# Substitutions in an antibody against a heavy metal-associated domain

The target is a heavy metal-associated domain-containing protein from Microbacterium.

Target sequence: MTALRTQRRPNEAMKVEAMKGEAMNEQSYAVEGMTCAHCAGAVDREVRRIEGVADVRVDVAAGIVTVSSASAIADADVVAAVDDAGYTVVSGR

Starting antibody Fv, numbered sequentially along each chain (H: heavy, L: light): VH: QVQLKESGPGLVAPSQSLSITCTVSGFSLTEYHVNWIRQPPGKGLEWLGMIRRLGSTAYNSALKSRLSITKDNSKSQVFLKMNSLQTDDTARYYCARLTRHGGGRGGLDYWGQGTLVTVSA VL: DIQMTQTTSSLSASLGDRVTISCRASHDIGSYLNWYQQKPDGTLKLLIYYASNLQSGVPSRFSGSGSGTDYSLTISNLEQEDVATYFCQQRNSRPRTFGGGTKLEIK

Backbone model:
């Protein structure tokens, strides 16, 4: 029985769910201006406030923010959150 | 010189709408967020909301259904509209610029002088 | 919502004194706390941002301290121009909320 397979989402990335926190929708953004460890905390905090975000990873050295969610997050919401933290999403995808 | 100045109607009847214009100079609205704050006479400060440099908004959820914040970057103007005024909306209304420090460490570094709006029954 | 409490609503002190104004948050605000000065004519000025950073153009007799839920503004060597009401504000969460203010008077 596979009740866990009732969670479907339009695909993309890697979404099959119900197994522990396995991969979900992932969206990555290049972010300019993140030059310190505090940067990761501020960006993580603001991006997590977006409804639907399940996880955030910030790679300061690479300048990349990765957002995990069950459903796609609007790019504009991520841009606004990163901007509120004092940094800038560069177009990049 | 950074400056912000509010211009509003002064006196408004209940149930009407409030429109206040914040005119800024010395900085670009494409570079800074602008916040709106009010203060009822003899009372404390209440954050109403903001418009971001990139144009999106955030509102105090208690007031969100009645508020609209817009701007015209080329005219250096930010607009506050509030519907369905009641007497307890009487306050001094301020616009203020939010600094962008990394890590979200900003503050409202420049404020307008505020404009008094009286809602009289 | 995060409640910001300034338990002292009014404070009298003498010229030259050191005064401390307290602000307490209902939840940890991670030092995302600012201090504002409101002069009697209603004009507002940023004094301190992120708990302890002095805003450009503000006299060094103003300082901020604290972390977690407990924060303070200290004014050393009190001057007549410091007669004002002082507000703390948190920026950790929305809505941004202010303390109730502490009115400082010279006796």
């Amino acid at each position: 029985m596979t009740a866990l397979r009732t969670q479907r989402r339009p695909n993309e990335a890697m979404k099959v769910e119900a197994m522990k926190g396995e991969a979900m929708n992932e969206q990555s953004y290049a972010v300019e201006g993140m030059t310190c460890a505090h940067c990761a905390g501020a960006v993580d905090r603001e991006v997590r406030r977006i409804e639907g975000v399940a996880d955030v990873r910030v790679d300061v050295a690479a300048g990349i923010v990765t957002v995990s969610s069950a459903s796609a997050i609007a790019d504009a919401d991520v841009v606004a959150a990163v901007d509120d933290a004092g940094y800038t999403v560069v177009s990049g995808r | 010189q950074v400056q912000l100045k509010e211009s509003g109607p002064g006196l408004v009847a209940p149930s009407q709408s409030l429109s206040i214009t914040c005119t800024v100079s010395g900085f670009s609205l494409t570079e800074y967020h602008v916040n709106w704050i009010r203060q009822p006479p003899g009372k404390g400060l209440e954050w109403l909301g903001m418009i971001r440099r990139l144009g999106s908004t955030a509102y105090n959820s208690a007031l969100k259904s009645r508020l609209s914040i817009t701007k015209d970057n080329s005219k250096s103007q930010v607009f506050l509209k509030m519907n369905s005024l009641q007497t307890d909306d009487t306050a001094r209304y301020y616009c203020a610029r939010l600094t962008r420090h990394g890590g979200g460490r900003g503050g409202l570094d420049y404020w307008g002088q505020g404009t008094l709006v009286t809602v009289s029954a | 919502d995060i409640q910001m409490t300034q338990t002292t609503s009014s404070l009298s002190a003498s010229l030259g004194d050191r005064v401390t104004i307290s602000c307490r948050a209902s939840h940890d605000i991670g030092s995302y706390l600012n201090w504002y000065q409101q002069k009697p004519d209603g004009t507002l000025k940023l004094l301190i941002y992120y708990a302890s950073n002095l805003q450009s153009g503000v006299p060094s007799r103003f300082s901020g301290s604290g972390s977690g839920t407990d924060y303070s503004l200290t004014i050393s060597n009190l001057e007549q121009e410091d007669v004002a009401t002082y507000f703390c504000q948190q920026r950790n969460s929305r809505p941004r909320t202010f303390g109730g203010g502490t009115k400082l008077e010279i006796k």

All structures and binding effects described here come from computed models of the complex, not from measurements.

## Trial 1. H: leucine 54 to isoleucine

What happens when this CDR-H2 side chain branches closer to the backbone?

Prediction: The substitution is predicted to diminish binding. H:Leu54 only grazes target Val79 and Asp83, and the variant cannot be placed reliably. Such light contacts do not explain the loss.

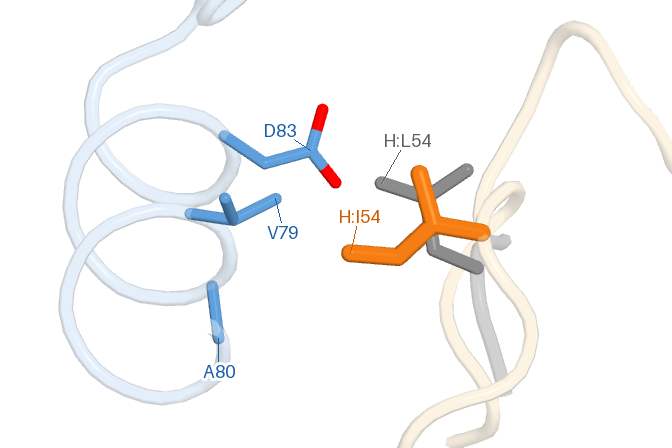
H: leucine 54 (gray) to isoleucine (orange), with target Val79, Ala80 and Asp83 (blue). Throughout, dashed lines are the polar contacts of just the one model drawn; the text follows the consensus of the predictions, so the two can differ.

## Trial 2. H: glycine 102 to aspartate

How does CDR-H3 respond to an added acid?

Prediction: Aspartate is predicted to boost binding and joins the template, the best design so far. H:Gly102 merely brushes target Ala85, Gly86 and Tyr87, whereas aspartate rests against Tyr87. Packing, charge or both may contribute.

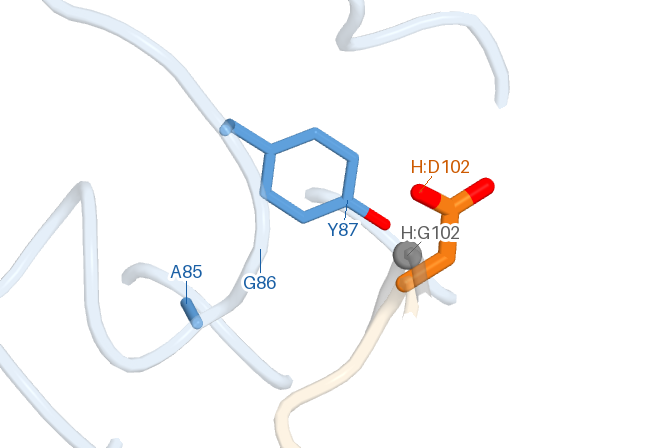
H: glycine 102 to aspartate, with target Ala85, Gly86 and Tyr87.

## Trial 3. H: arginine 100 to glycine

What follows from removing this CDR-H3 side chain?

Prediction: Removal is predicted to diminish binding sharply. H:Arg100 forms a salt bridge with target Asp83 and hydrogen bonds to Thr88 and the backbone of Gly86 and Tyr87. Glycine yields no dependable pose, perhaps because charge and bulk disappear together.

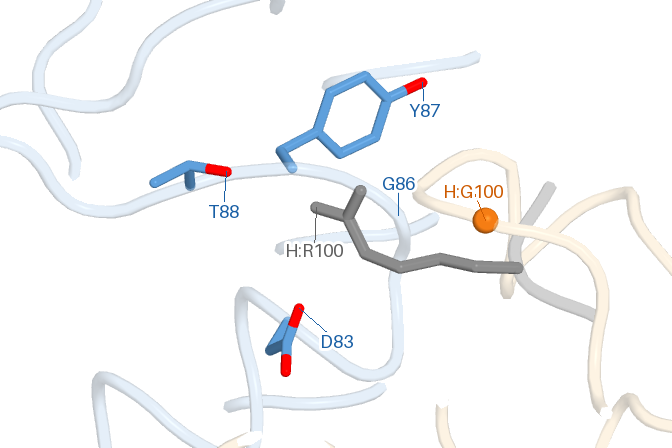
H: arginine 100 to glycine, with target Asp83, Gly86, Tyr87 and Thr88.

## Trial 4. L: serine 93 to aspartate

Does a negative charge in CDR-L3 matter?

Prediction: It is predicted to boost binding, and the template keeps it. Both residues make only glancing contact with target Arg49, so the gain may reflect longer-range attraction between opposite charges.

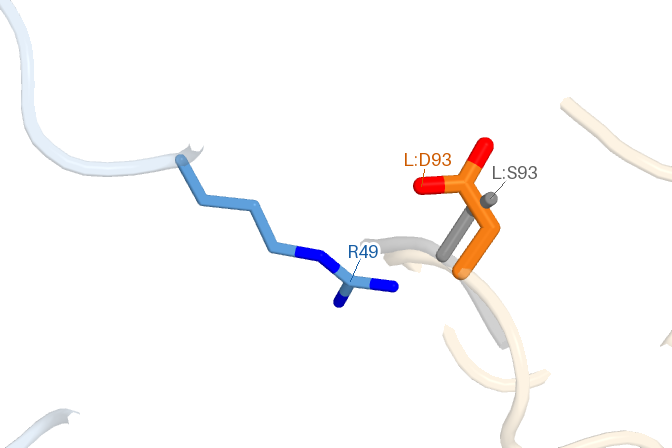
L: serine 93 to aspartate, with target Arg49.

## Trial 5. H: arginine 100 to proline

How does a rigid residue fare here?

Prediction: Proline is predicted to diminish binding greatly. It cannot reproduce arginine's salt bridge to target Asp83 or its hydrogen bonds, and no convincing complex emerges. Since flexible glycine also suffers, the missing long, positive side chain is a likelier cause than stiffness.

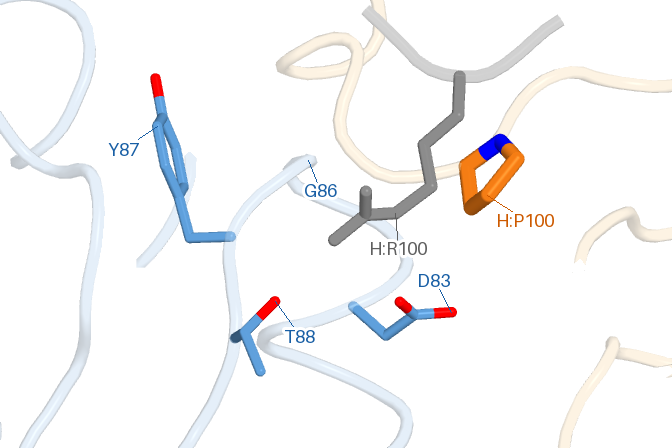
H: arginine 100 to proline, overlaid on the earlier pose, with target Asp83, Gly86, Tyr87 and Thr88.

## Trial 6. H: arginine 105 to tyrosine

What does an aromatic ring do at this CDR-H3 position?

Prediction: Binding is predicted to diminish steeply. H:Arg105 lies against target His38 and hydrogen bonds to it, while tyrosine finds no lasting partner. Arginine's reach or charge may be what counts.

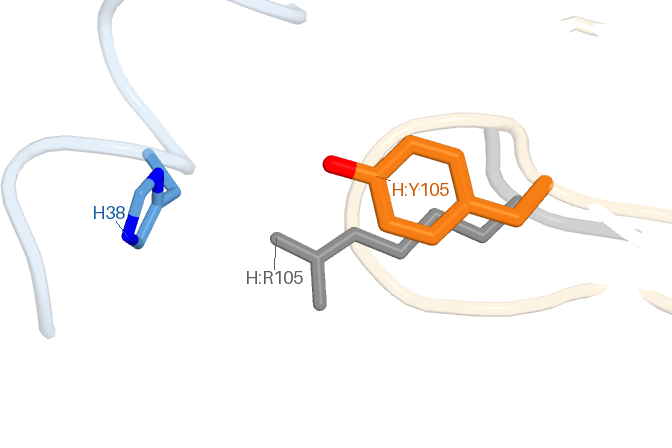
H: arginine 105 to tyrosine, with target His38.

## Trial 7. H: leucine 54 to isoleucine

How does this substitution behave now that the template carries both new aspartates?

Prediction: This time it is predicted to leave binding about unchanged, and leucine stays. Isoleucine packs against target Val79, Ala80 and Asp83, a closer fit than leucine's, but H:His33 loses its hydrogen bond to target Asp84. These effects may cancel. A substitution's outcome can depend on its background.

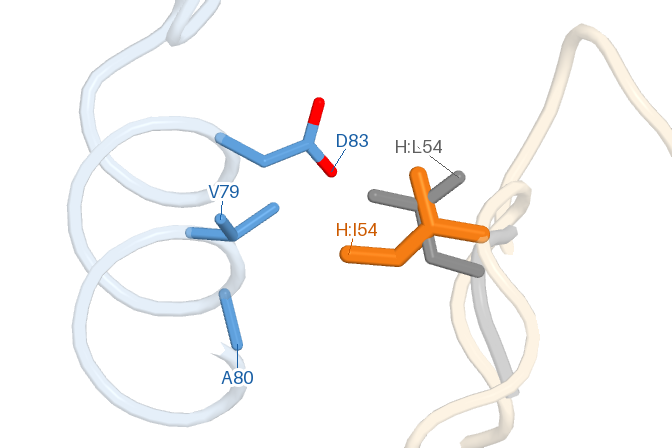
H: leucine 54 to isoleucine, with target Val79, Ala80 and Asp83.

## Trial 8. H: aspartate 102 to threonine

What if this residue is polar but neutral?

Prediction: Threonine is predicted to diminish binding severely. Both side chains sit against target Tyr87, so the contacts offer no explanation. Lost charge may matter, as may branching near the loop's backbone.

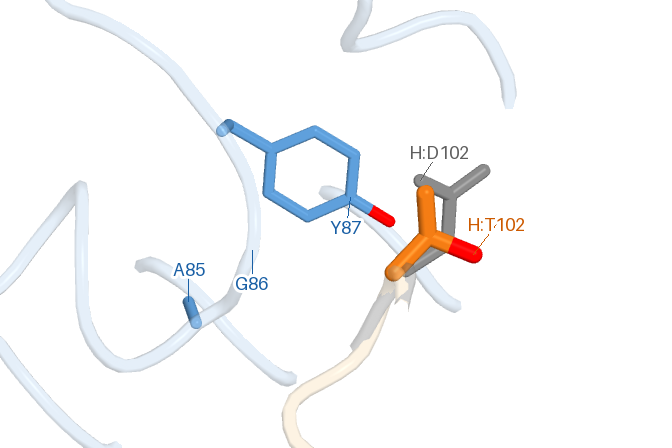
H: aspartate 102 to threonine, with target Ala85, Gly86 and Tyr87.

## Trial 9. L: arginine 96 to tyrosine

What comes of trading a CDR-L3 charge for a ring?

Prediction: The trade is predicted to boost binding and enters the template. L:Arg96 sits near target Arg49, positive against positive. Tyrosine makes no persistent contact, suggesting that relief of repulsion is the benefit. L:Asp93 now packs against target Arg49, and H:Arg53 takes over from H:Arg100 in hydrogen bonding to target Thr88.

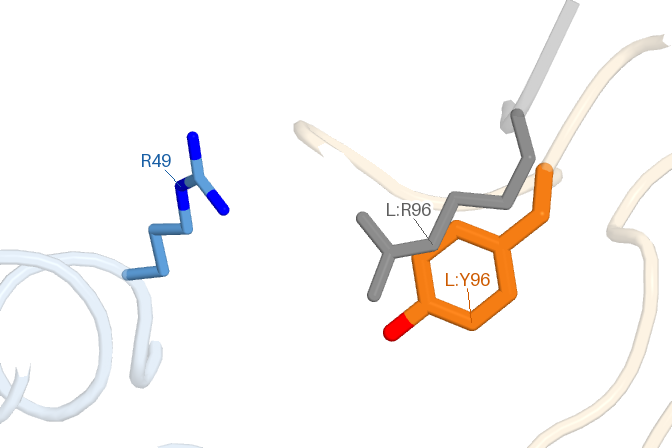
L: arginine 96 to tyrosine, with target Arg49.

## Trial 10. H: arginine 53 to proline

How does CDR-H2 take a proline?

Prediction: The substitution is predicted to diminish binding. H:Arg53 packs and pairs its charge with target Asp83 while bonding to Thr88, but proline scarcely reaches Asp83. H:Arg100 also loses its salt bridge there. New CDR-H3 hydrogen bonds to target His38 and Tyr87 apparently fail to compensate.

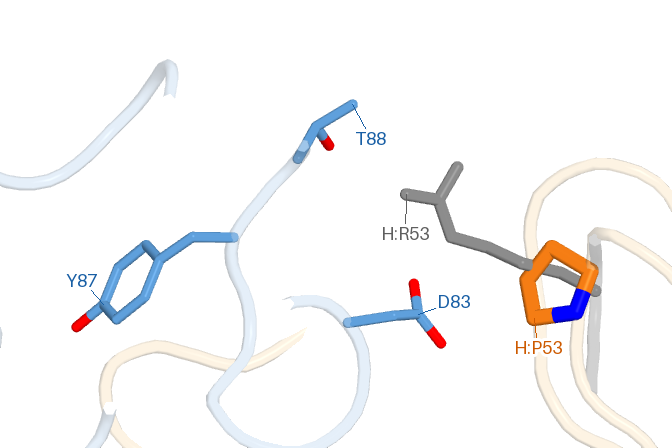
H: arginine 53 to proline, with target Asp83, Tyr87 and Thr88.

## Trial 11. H: arginine 53 to leucine

What about a larger hydrophobic residue than proline?

Prediction: Leucine, too, is predicted to diminish binding. It preserves packing against target Asp83 but lacks the salt bridge and the Thr88 hydrogen bond, and L:Asn92 loses a bond to target Arg45. Packing alone seems insufficient beside this carboxylate.

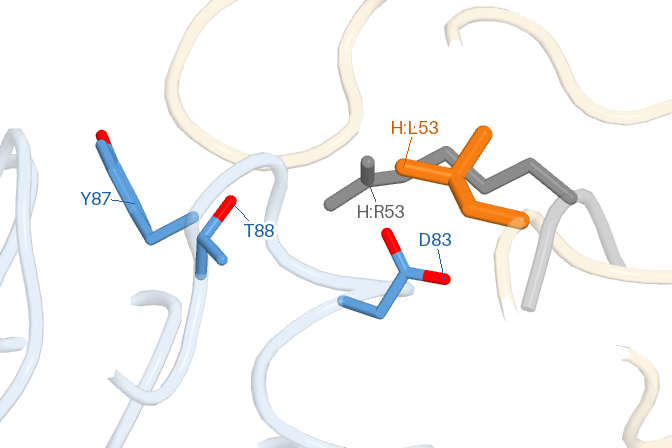
H: arginine 53 to leucine, with target Asp83, Tyr87 and Thr88.

## Trial 12. H: glycine 104 to proline

What results from constraining the CDR-H3 backbone here?

Prediction: Binding is predicted to diminish greatly. H:Gly104 hydrogen bonds to target Ala85, backbone to backbone. Proline, which has no amide hydrogen, only leans on Ala85. H:Gly103 also loses its Ala85 bond and H:Asp102 its packing against target Tyr87, suggesting a displaced loop.

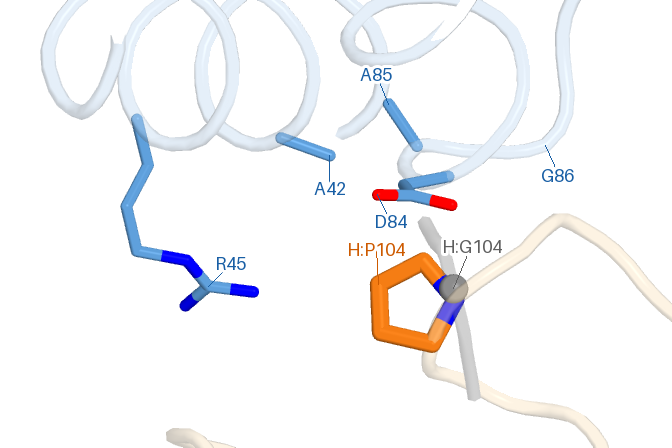
H: glycine 104 to proline, with target Ala42, Arg45, Asp84, Ala85 and Gly86.

## Trial 13. H: glycine 104 to phenylalanine

What if the replacement is large but keeps the amide hydrogen?

Prediction: Phenylalanine is predicted to diminish binding drastically. No trustworthy pose remains. The close backbone approach to target Ala85 probably depends on glycine's small size or conformational freedom.

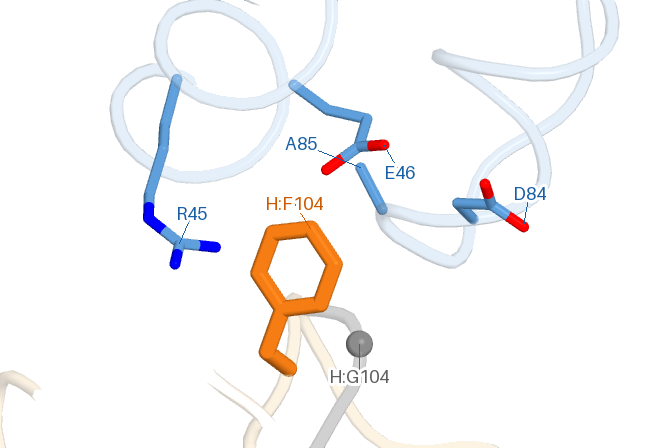
H: glycine 104 to phenylalanine, with target Arg45, Glu46, Asp84 and Ala85.

## Trial 14. H: arginine 52 to threonine

How does a short polar residue perform at this CDR-H2 position?

Prediction: It is predicted to diminish binding sharply. H:Arg52 lies across target Ala80 and Asp84, forming a salt bridge with the latter. Threonine presumably cannot do either job, and the variant's placement becomes uncertain.

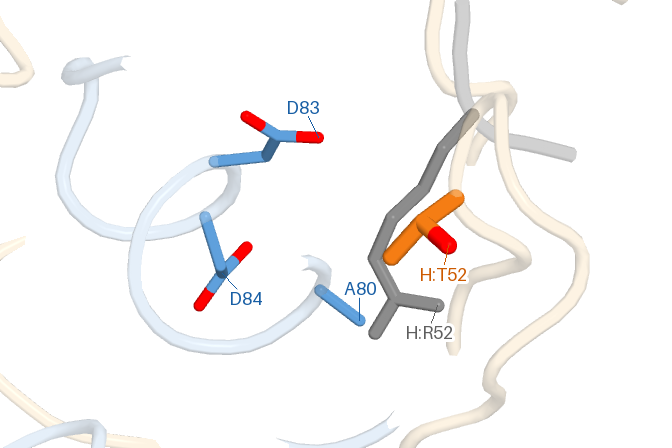
H: arginine 52 to threonine, with target Ala80, Asp83 and Asp84.

## Trial 15. H: arginine 52 to lysine

And with the positive charge retained?

Prediction: Even lysine is predicted to diminish binding severely. Again there is no reliable pose. The fit against target Ala80 and Asp84 seems to need arginine's flat guanidinium group, with its several hydrogen bond donors.

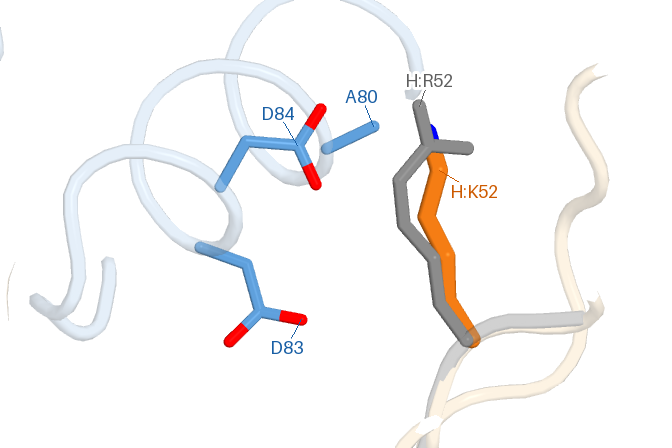
H: arginine 52 to lysine, overlaid on the earlier pose, with target Ala80, Asp83 and Asp84.

## Trial 16. H: aspartate 102 to leucine

What does a nonpolar residue of similar shape do?

Prediction: Leucine is predicted to diminish binding. Packing against target Tyr87 survives, but H:Arg53, H:Arg100 and L:Asn92 lose hydrogen bonds to target Thr88, Gly86 and Arg45, respectively. Aspartate may help organize the surrounding polar network.

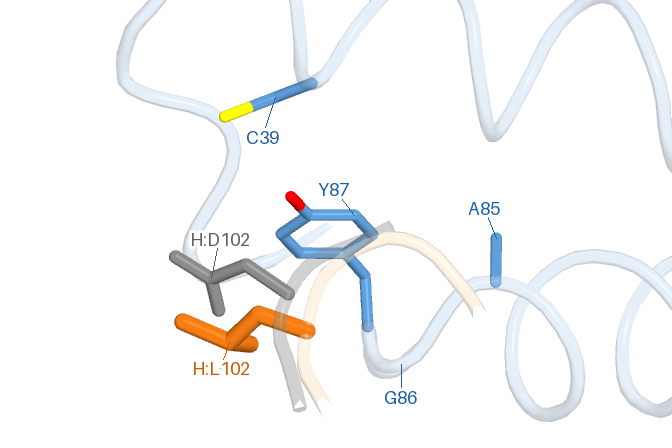
H: aspartate 102 to leucine, with target Cys39, Ala85, Gly86 and Tyr87.

## Trial 17. L: tyrosine 32 to tryptophan

What is the effect of a bigger ring in CDR-L1?

Prediction: Binding is predicted to diminish. Both rings rest on target Arg45, but only tyrosine hydrogen bonds to it, which suggests the hydroxyl is useful. L:Asp93 also stops packing against target Arg49.

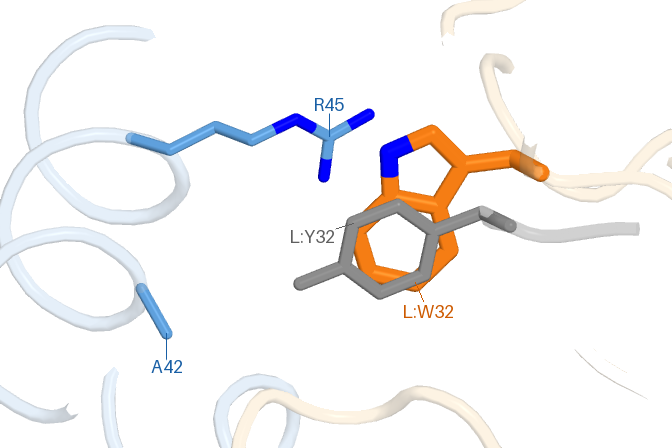
L: tyrosine 32 to tryptophan, with target Ala42 and Arg45.

## Trial 18. H: arginine 100 to lysine

How does another basic residue compare at this position?

Prediction: Lysine is predicted to leave binding much the same, so the template retains arginine. Arginine's contacts with target Asp83 and Gly86 vanish, and lysine forms no stable ones. Elsewhere, H:His101 gains packing against target Ala85, while H:Asp102 and H:Gly103 gain hydrogen bonds to target Tyr87 and His38. These gains and the retained charge may offset the loss.

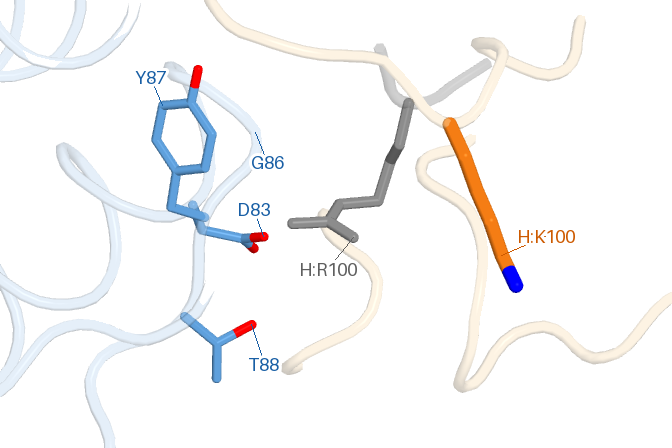
H: arginine 100 to lysine, with target Asp83, Gly86, Tyr87 and Thr88.

## The resulting design

The best design combines H: glycine 102 to aspartate, L: serine 93 to aspartate and L: arginine 96 to tyrosine. Together they are predicted to boost binding greatly over the start, although the modelled interface carries only moderate confidence.

Final sequence: VH: QVQLKESGPGLVAPSQSLSITCTVSGFSLTEYHVNWIRQPPGKGLEWLGMIRRLGSTAYNSALKSRLSITKDNSKSQVFLKMNSLQTDDTARYYCARLTRHDGGRGGLDYWGQGTLVTVSA VL: DIQMTQTTSSLSASLGDRVTISCRASHDIGSYLNWYQQKPDGTLKLLIYYASNLQSGVPSRFSGSGSGTDYSLTISNLEQEDVATYFCQQRNDRPYTFGGGTKLEIK

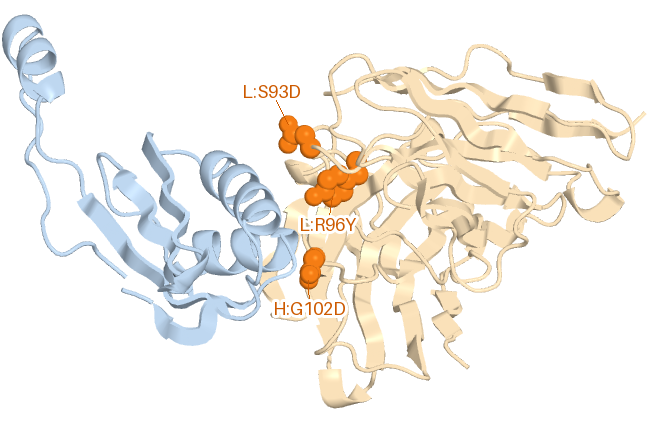
The final complex, with the target pale blue, the binder pale orange and the substituted side chains as orange spheres.

## What this target wants

The predictions favor matching two oppositely charged helical patches. At the acidic one, target Asp84 pairs with H:Arg52 and L:Arg94, and target Asp83 with H:Arg53 and H:Arg100. Arginine is preferred over every replacement tried at H:52 and H:53, whereas H:100 also accepts lysine. At the basic patch, target Arg45 favors the ring and hydroxyl of L:Tyr32. Target Arg49 favors neutral tyrosine at L:96 and aspartate at L:93, which forms a salt bridge with it in the final model.

In CDR-H3, the models favor glycine at H:104, bonding alongside H:Gly103 to the backbone of target Ala85, and aspartate at H:102 against target Tyr87. They also prefer arginine to tyrosine at H:105, although its contact with target His38 does not persist in the final model.

The predictions argue against positive charge at L:96, uncharged replacements for the heavy-chain arginines facing the acidic patch, proline or bulk at H:104, and substitutions that preserve packing while giving up a charge or hydrogen bond.